# A nanobody against an acidic, histidine-rich surface

A surface crowded with carboxylates and histidines poses a difficult problem in recognition. Its polar groups are well solvated, and a partner must compensate for the water it displaces from them. The DinB-like domain-containing protein from Polymorphospora presented such a surface, spread over helices and loops that also carried aromatic residues. Here a nanobody of 116 residues was varied against it. All structures and effects on binding came from computation, and none from experiment.

Target sequence: MTTKCDKCGYGYHEVKSPELANRIRAFGPLFRGVLVGVDPRIVHRRPAPDEYSAIENVLHVADVMRQQHNRIWLMLVHDEPEVVPVPGDDSLVNAAYQNFDLETALDGLTEASTALADAIEDLRDEEWSYTAVLHFPYRSVRNIDWVVRDAIHEGVHHLIDTRRSLTP

Starting nanobody: QVQLVESGGGLVQPGGRLRLSCAASGFGGYIKYMQWYRQSPGTERELVAAIHNGDGEIDYGDSVKGRFTISRDNAKTTVYLEMNSLKPEDTATYYCSAVQYLKRYWGRGTQVTVSS

Predicted starting complex, target first:
């Protein structure tokens, strides 16, 4: 007895949403589309000292996708793991001050988003409820569903910030 | 320059009410969380309430659940703390906090004193 649909290729386990994985996978093309043809000086310009430039937003979202992917992996292999806070000022602030090539940054985002999306597509229904204790910005218990949706929310809002950074 | 400015603190009798406000300015991008913390002398700062600006998700500290309410304006640059049924143990300096990117910012605080 086969449990796989011949027309769509999905297994019959209840995946929360193929839409969630597709939304994450779309961030690479979305950021690339916003930044095509933009003057490199504008791409690297911070609109204000405490605001990310377009390329810093791309680098940040890529890091979020990698961090959320790593969190999911920990949650699948451990029972409610304690997730140690990432040193935010050192890792992301230093990445923000590096002069990354835009194409390299966009490739990194596509790679990180695709890897996370692929991992999400492999989740069984019960795995979405697996939990971890997160410590930033405060101690909270979150499940994989929240971790995935948080990654999407980060991508959406930083895409908005990216568009804003391109206008004088 | 980034600023968080609290207001609305004061002296109130037990059972009373206060409403705190926190205005954020100088933030040029998405503010992921806005939060209230409090600290009494000799103690660590503790979370009172937090709101996630993306989806409006709200968390409260155990000691204030059911008595305090966090809310925000439509622009998501001002956060409020409605404090009801105030007790002497709610006496503290109340601090606004914002999280942008992976960096946390603090206001200077506003004093709340609950005393007969």
């Amino acid at each position: 007895m086969t449990t796989k649909c011949d027309k769509c290729g999905y297994g019959y386990h209840e995946v929360k949403s193929p839409e969630l994985a597709n939304r994450i996978r779309a961030f690479g093309p979305l950021f690339r589309g916003v930044l095509v043809g933009v003057d490199p000086r504008i791409v690297h310009r911070r609109p204000a000292p405490d605001e990310y430039s377009a390329i810093e937003n791309v680098l940040h979202v890529a890091d979020v996708m990698r961090q959320q992917h790593n969190r999911i992996w920990l949650m699948l292999v451990h029972d409610e793991p304690e997730v140690v806070p990432v040193p935010g000022d050192d890792s992301l602030v230093n990445a923000a001050y590096q002069n990354f090539d835009l194409e390299t940054a966009l490739d990194g985002l596509t790679e990180a988003s695709t890897a996370l999306a692929d991992a999400i597509e492999d989740l069984r229904d019960e795995e979405w409820s697996y939990t971890a204790v997160l410590h930033f910005p405060y101690r909270s218990v979150r499940n994989i569903d929240w971790v995935v949706r948080d990654a999407i929310h980060e991508g959406v809002h930083h895409l908005i910030d990216t568009r804003r950074s391109l206008t004088p | 320059q980034v600023q968080l400015v609290e207001s609305g603190g004061g002296l109130v009798q037990p059972g009373g009410r206060l409403r705190l406000s926190c205005a954020a300015s100088g933030f040029g991008g998405y503010i992921k969380y806005m939060q209230w913390y409090r600290q009494s002398p000799g103690t660590e700062r503790e979370l009172v309430a937090a709101i996630h600006n993306g989806d409006g998700e709200i968390d409260y500290g155990d000691s204030v659940k059911g008595r305090f309410t966090i809310s925000r304006d439509n622009a998501k640059t001002t956060v409020y703390l409605e404090m009801n049924s105030l007790k002497p143990e709610d006496t503290a300096t109340y601090y606004c906090s914002a999280v942008q990117y992976l960096k946390r910012y603090w206001g200077r605080g506003t004093q709340v004193t609950v005393s007969s």

Residues were numbered sequentially along each chain, with no antibody numbering scheme. Every mutation was made in the nanobody, and each mutant was built from and compared with the current lead, the best design up to that point. The starting design, which served as the initial lead, could not be placed on the target with confidence.

## The three CDR loops

G29T in CDR1, together with D59E in CDR2, appeared to have no appreciable effect on predicted binding. The pair added a branched side chain where there had been none and lengthened an acidic one. The binding mode remained uncertain, and neither mutation was kept.

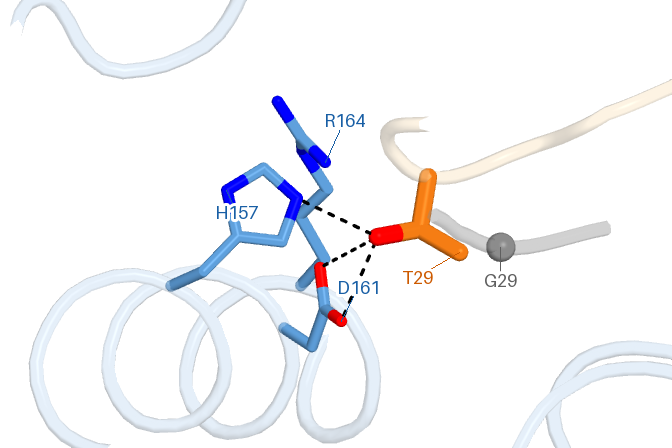
G29T is shown near target H157, D161 and R164, with the old side chain gray, the new one orange and the target's residues blue. The close-ups each come from a single predicted structure, whose polar contacts are dashed; some don't hold up in repeat predictions, and the text doesn't count them.

The Y101R mutant's modelled grip on the target was looser than that of the current lead. A cation in CDR3 might seem suited to an acidic site, but here it cost an aromatic ring and brought no dependable pose. The tyrosine stayed.

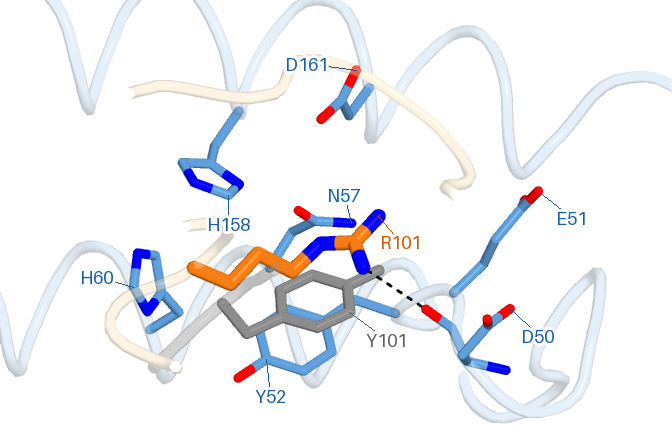
Y101R is shown with target D50, E51, Y52, H158 and D161.

F27W with Y30G weakened predicted binding. One CDR1 ring grew while another disappeared, and the glycine probably made an already glycine-rich loop more flexible. Without reliable contacts the two effects could not be separated, and both mutations were discarded.

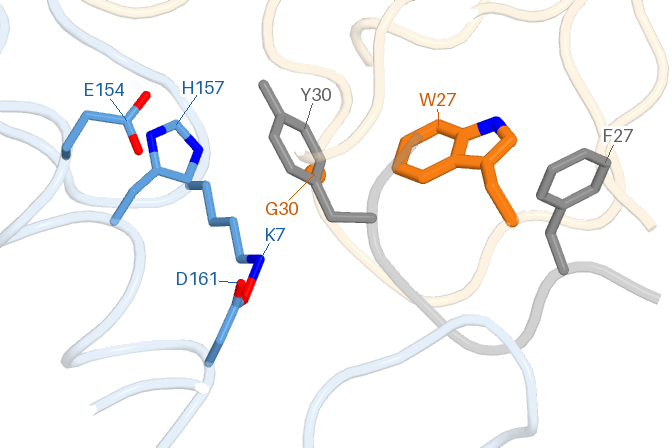
F27W and Y30G are shown with target K7, E154, H157 and D161.

Binding was computed for Y101Q, and the mutation hurt it. Again no trustworthy pose emerged. Since a neutral amide and a cation had both fallen short of tyrosine, the likelier cause was the loss of the ring they replaced.

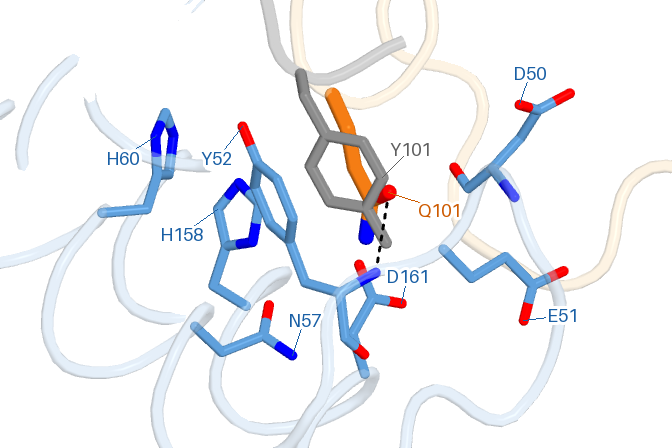
Y101Q is shown with target E51, Y52, H60 and H158.

## The aromatic residues of CDR1 and their neighbours

Y30R, applied to the current lead, yielded a binder predicted to be looser, and it was set aside. The complex was too uncertain to show why, but at a second position arginine had been a poor substitute for tyrosine.

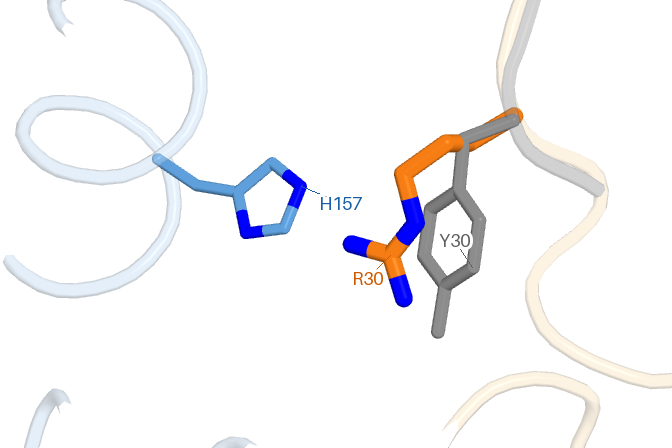
Y30R is shown beside target H157, with the old binder laid onto the new pose.

Put simply, Y33F with K103Q made the nanobody stick less tightly in the model. The pair removed a hydroxyl from CDR1 and a positive charge from CDR3. Either loss could have mattered on a polar, acidic surface, but there were no reliable contacts to decide between them. Neither mutation was retained.

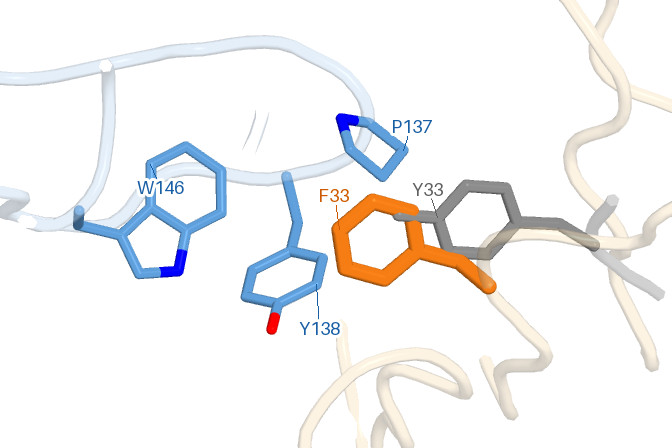
Y33F is shown with target P137, Y138 and W146.

L102R, in CDR3, appeared to impair predicted binding and was dropped. The orientation of the nanobody stayed unresolved, so the result only hinted that this position preferred a hydrophobic side chain to a charged one.

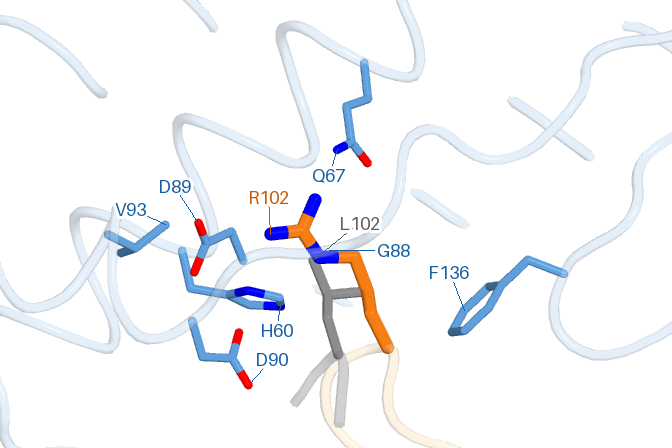
L102R is shown with target H60, Q67, D89, D90 and V93.

With Y30R and the CDR2 mutation G54T combined, the computed grip was looser than the current lead's, and the pose still doubtful. Y30R had been unfavourable alone, so little could be learned about the threonine except that it did not rescue the mutant.

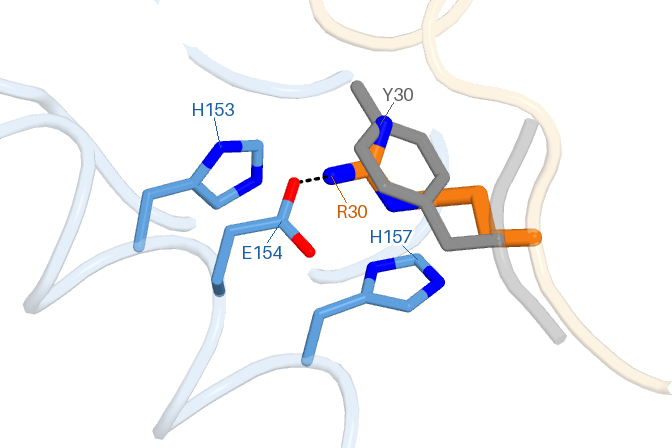
Y30R is shown with target H153, E154 and H157, with the old binder laid onto the new pose.

G28K with Y30K weakened modelled binding, and two extra positive charges in CDR1 did not settle the complex. Every mutant lacking Y30 had so far fared worse, which suggested a role for its ring, although only the arginine had been tested alone. The starting design remained the lead.

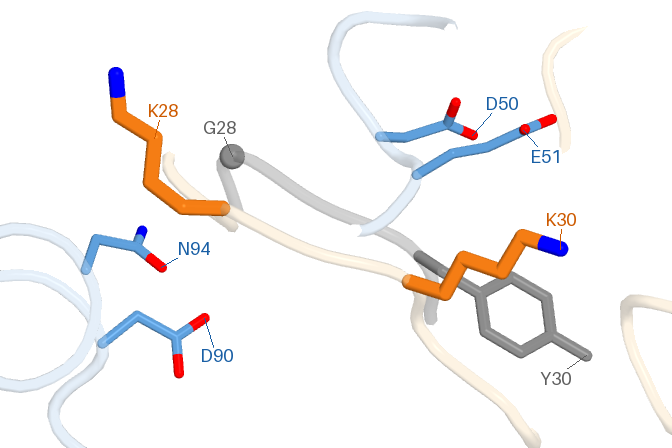
G28K and Y30K are shown with target D50, E51, D90 and N94, with the old binder laid onto the new pose.

## Side-chain shape in CDR3 and CDR1

Binding was evaluated for L102I, which neither helped nor hurt it in the prediction. The isomer preserved size and hydrophobicity, and its tolerance fitted the reading of L102R, though the pose was no more certain. Leucine was left in place.

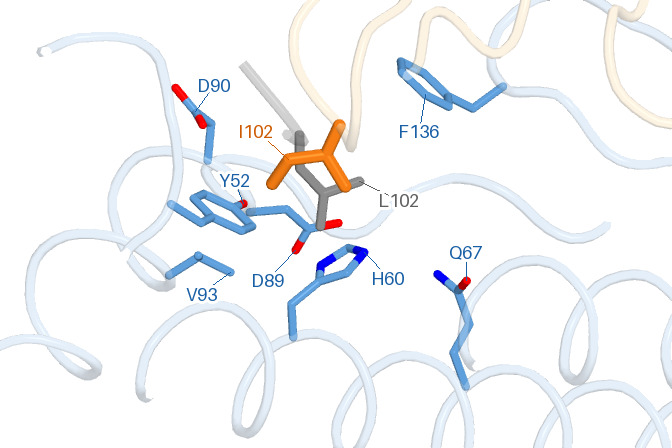
L102I is shown with target H60, Q67, D89, V93 and F136.

G29S yielded a binder predicted to be about equivalent to the current lead and was not adopted. Like the threonine tried there earlier, a small polar side chain seemed to be tolerated without anchoring the nanobody.

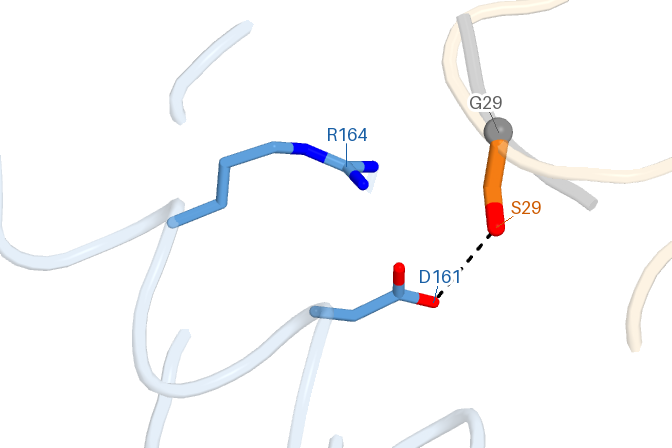
G29S is shown near target D161 and R164, with the old binder laid onto the new pose.

## Polar positions in CDR2 and CDR3

H52I with R104T was predicted to make the nanobody stick less tightly. Beta-branched residues replaced an imidazole in CDR2 and a cation in CDR3. No credible interface was available to explain the loss, and the pair was abandoned.

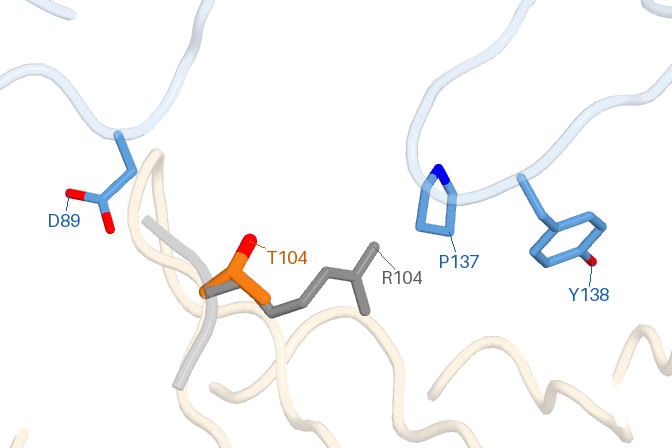
R104T is shown with target D89, P137 and Y138.

Q100R with R104Q appeared to improve predicted binding greatly. A well-defined pose now emerged, in which the nanobody's R100 formed salt bridges with target E51 and D161, while its Q104 only grazed target F136 and P137.

The exchange left the net charge unchanged, so placement seemed to be what counted. An arginine now lay between carboxylates, and another had been removed from beside a nonpolar patch that would offer it little compensation. Neither mutation was tested alone, so the credit belonged to the pair. This mutant became the current lead.

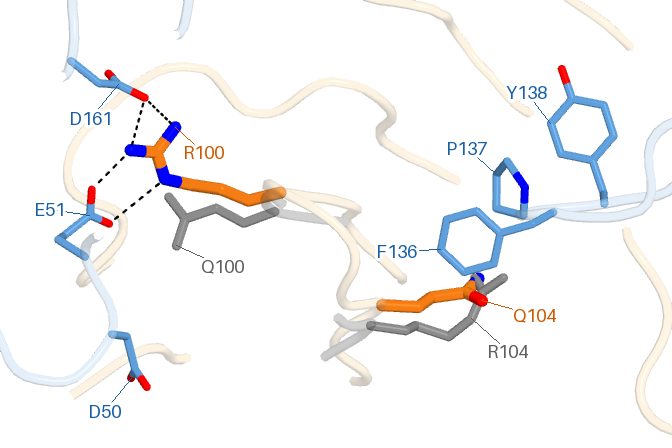
Q100R and R104Q are shown with target D50, E51, D161, F136 and P137.

The H52Y mutant's modelled grip was tighter than that of this new lead. The CDR2 histidine had made only marginal contact with target D150. Tyrosine donated a hydrogen bond to that carboxylate and packed against target Y12 and W146. Its greater reach, combining a ring with a terminal hydroxyl, probably suited a spot where aromatic and acidic groups lay together.

The interface also adjusted elsewhere. The nanobody's Y30 gained a hydrogen bond to target H153, while its Y101 lost those to target E51 and D161. H52Y was carried forward.

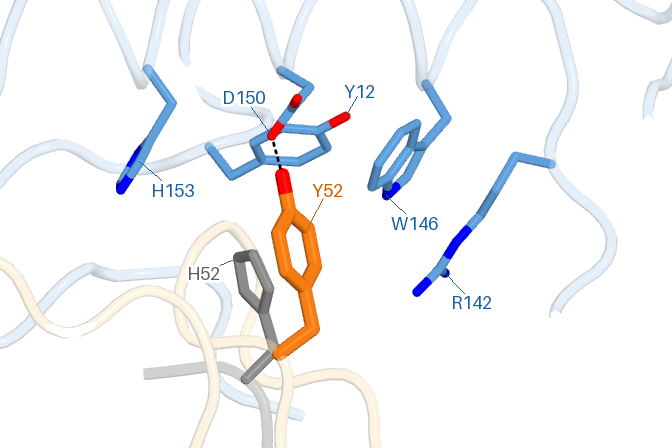
H52Y is shown with target Y12, W146, D150 and H153.

## The target's loops and helical face

Q35Y with Y101K weakened predicted binding severely, and the defined pose was lost. In the current lead, Q35 at the end of CDR1 had rested against target P137. The nanobody's Y101 had packed against target Y52 and H158 and hydrogen-bonded to the backbone of that target tyrosine.

Lysine could not reproduce a ring's flat packing surface, which agreed with the results for Y101R and Y101Q. A bulkier residue at position 35 may also have crowded the proline. The damage could not be apportioned, and both mutations were rejected.

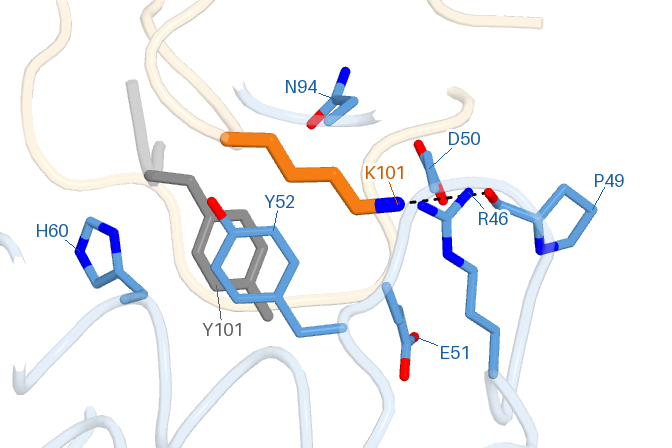
Y101K is shown with target D50, E51, Y52 and H60.

Binding was computed for N53T with L102W, and the pair helped it. The nanobody's N53 had merely brushed target C5 and H153, and T53 made no consistent contact. In CDR3, L102 had packed against target H60 and V93. W102 hydrogen-bonded to H60 and lay against a wider area formed by target H60, D63, V64, Q67 and D89.

An indole offers a broad hydrophobic face and an NH donor, a plausible match for this partly polar surface. That reading also fitted the neutral result with isoleucine and the poorer one with arginine. The contacts pointed to tryptophan, but no mutant isolated it, and both mutations entered the current lead.

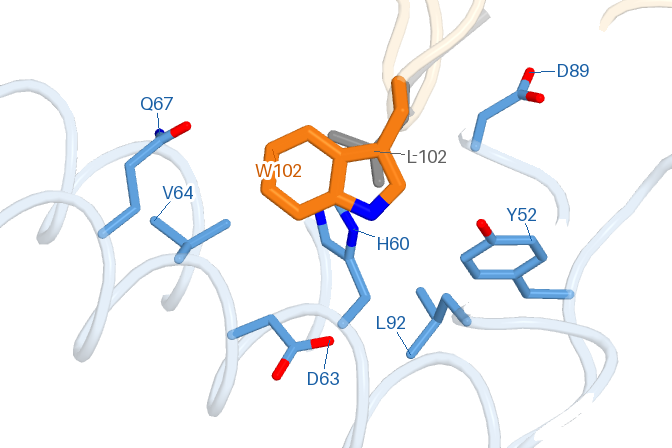
L102W is shown with target H60, D63, V64, Q67 and D89.

Y30F with Y101D yielded a binder predicted to be far looser. The nanobody's Y30 had packed against target H157 and H158, with a backbone hydrogen bond to target D161. F30 packed instead against H153 and H157, and its backbone bonded to H157. D101 made a hydrogen bond to target H158, but gave up the tyrosine's packing against target E51, Y52 and H158 and its bond to the target backbone.

The disturbance spread. The nanobody's G28 lost a backbone hydrogen bond to target E51, W102 lost contact with target D63, and Q104 with target F136. A new hydrogen bond from the nanobody's Y52 to target H153 did not compensate. Replacing a ring with a carboxylate in acidic surroundings was the more obvious suspect, although the missing hydroxyl at position 30 may have contributed. Neither mutation was kept.

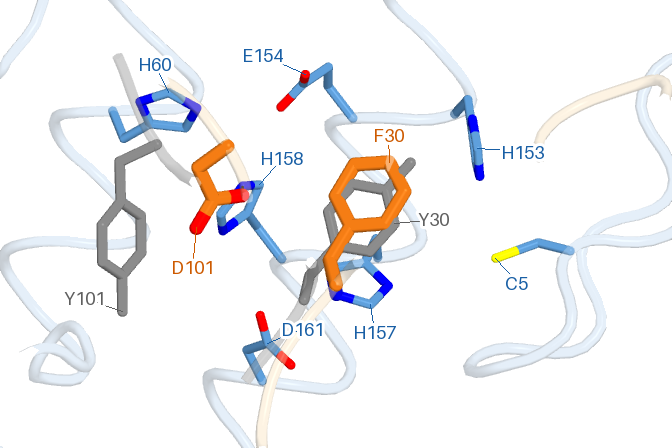
Y30F and Y101D are shown with target H153, E154, H157, H158 and D161.

## The assembled interface

The best design overall carried H52Y, N53T, Q100R, L102W and R104Q. It was predicted to bind far better than the starting nanobody, through a confidently modelled interface.

Final nanobody: QVQLVESGGGLVQPGGRLRLSCAASGFGGYIKYMQWYRQSPGTERELVAAIYTGDGEIDYGDSVKGRFTISRDNAKTTVYLEMNSLKPEDTATYYCSAVRYWKQYWGRGTQVTVSS

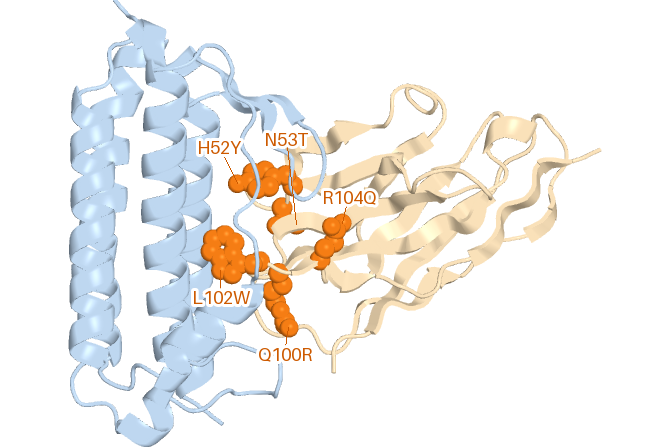
The whole final complex is shown with the target pale blue, the binder pale orange and the side chains that differ from the start as orange spheres.

The predictions favoured charges placed directly opposite their partners. The nanobody's R100, which first bridged target E51 and D161, finally paired with target D50 in the same acidic loop as E51. Its K32 paired with target D150 and E154, and its E57 and D59 with target R142.

They also favoured aromatic side chains, especially ones able to hydrogen-bond. These were tyrosine at position 30 against target H157 and H158, tyrosine at 52 against target W146 and D150, tyrosine at 101 against target E51, Y52 and H158, and tryptophan at 102 around target H60. The target's F136, P137 and Y138 were covered mostly by uncharged nanobody residues: Y33, Q35, L47, A50, V99 and Q104, with framework Y37 bonding to the P137 backbone. Several of these contacts were never probed by mutation.

The models argued against replacing Y30 or Y101, putting arginine at position 102, or adding positive charge simply because the site was acidic. What they favoured was a few well-placed salt bridges supported by broad aromatic packing.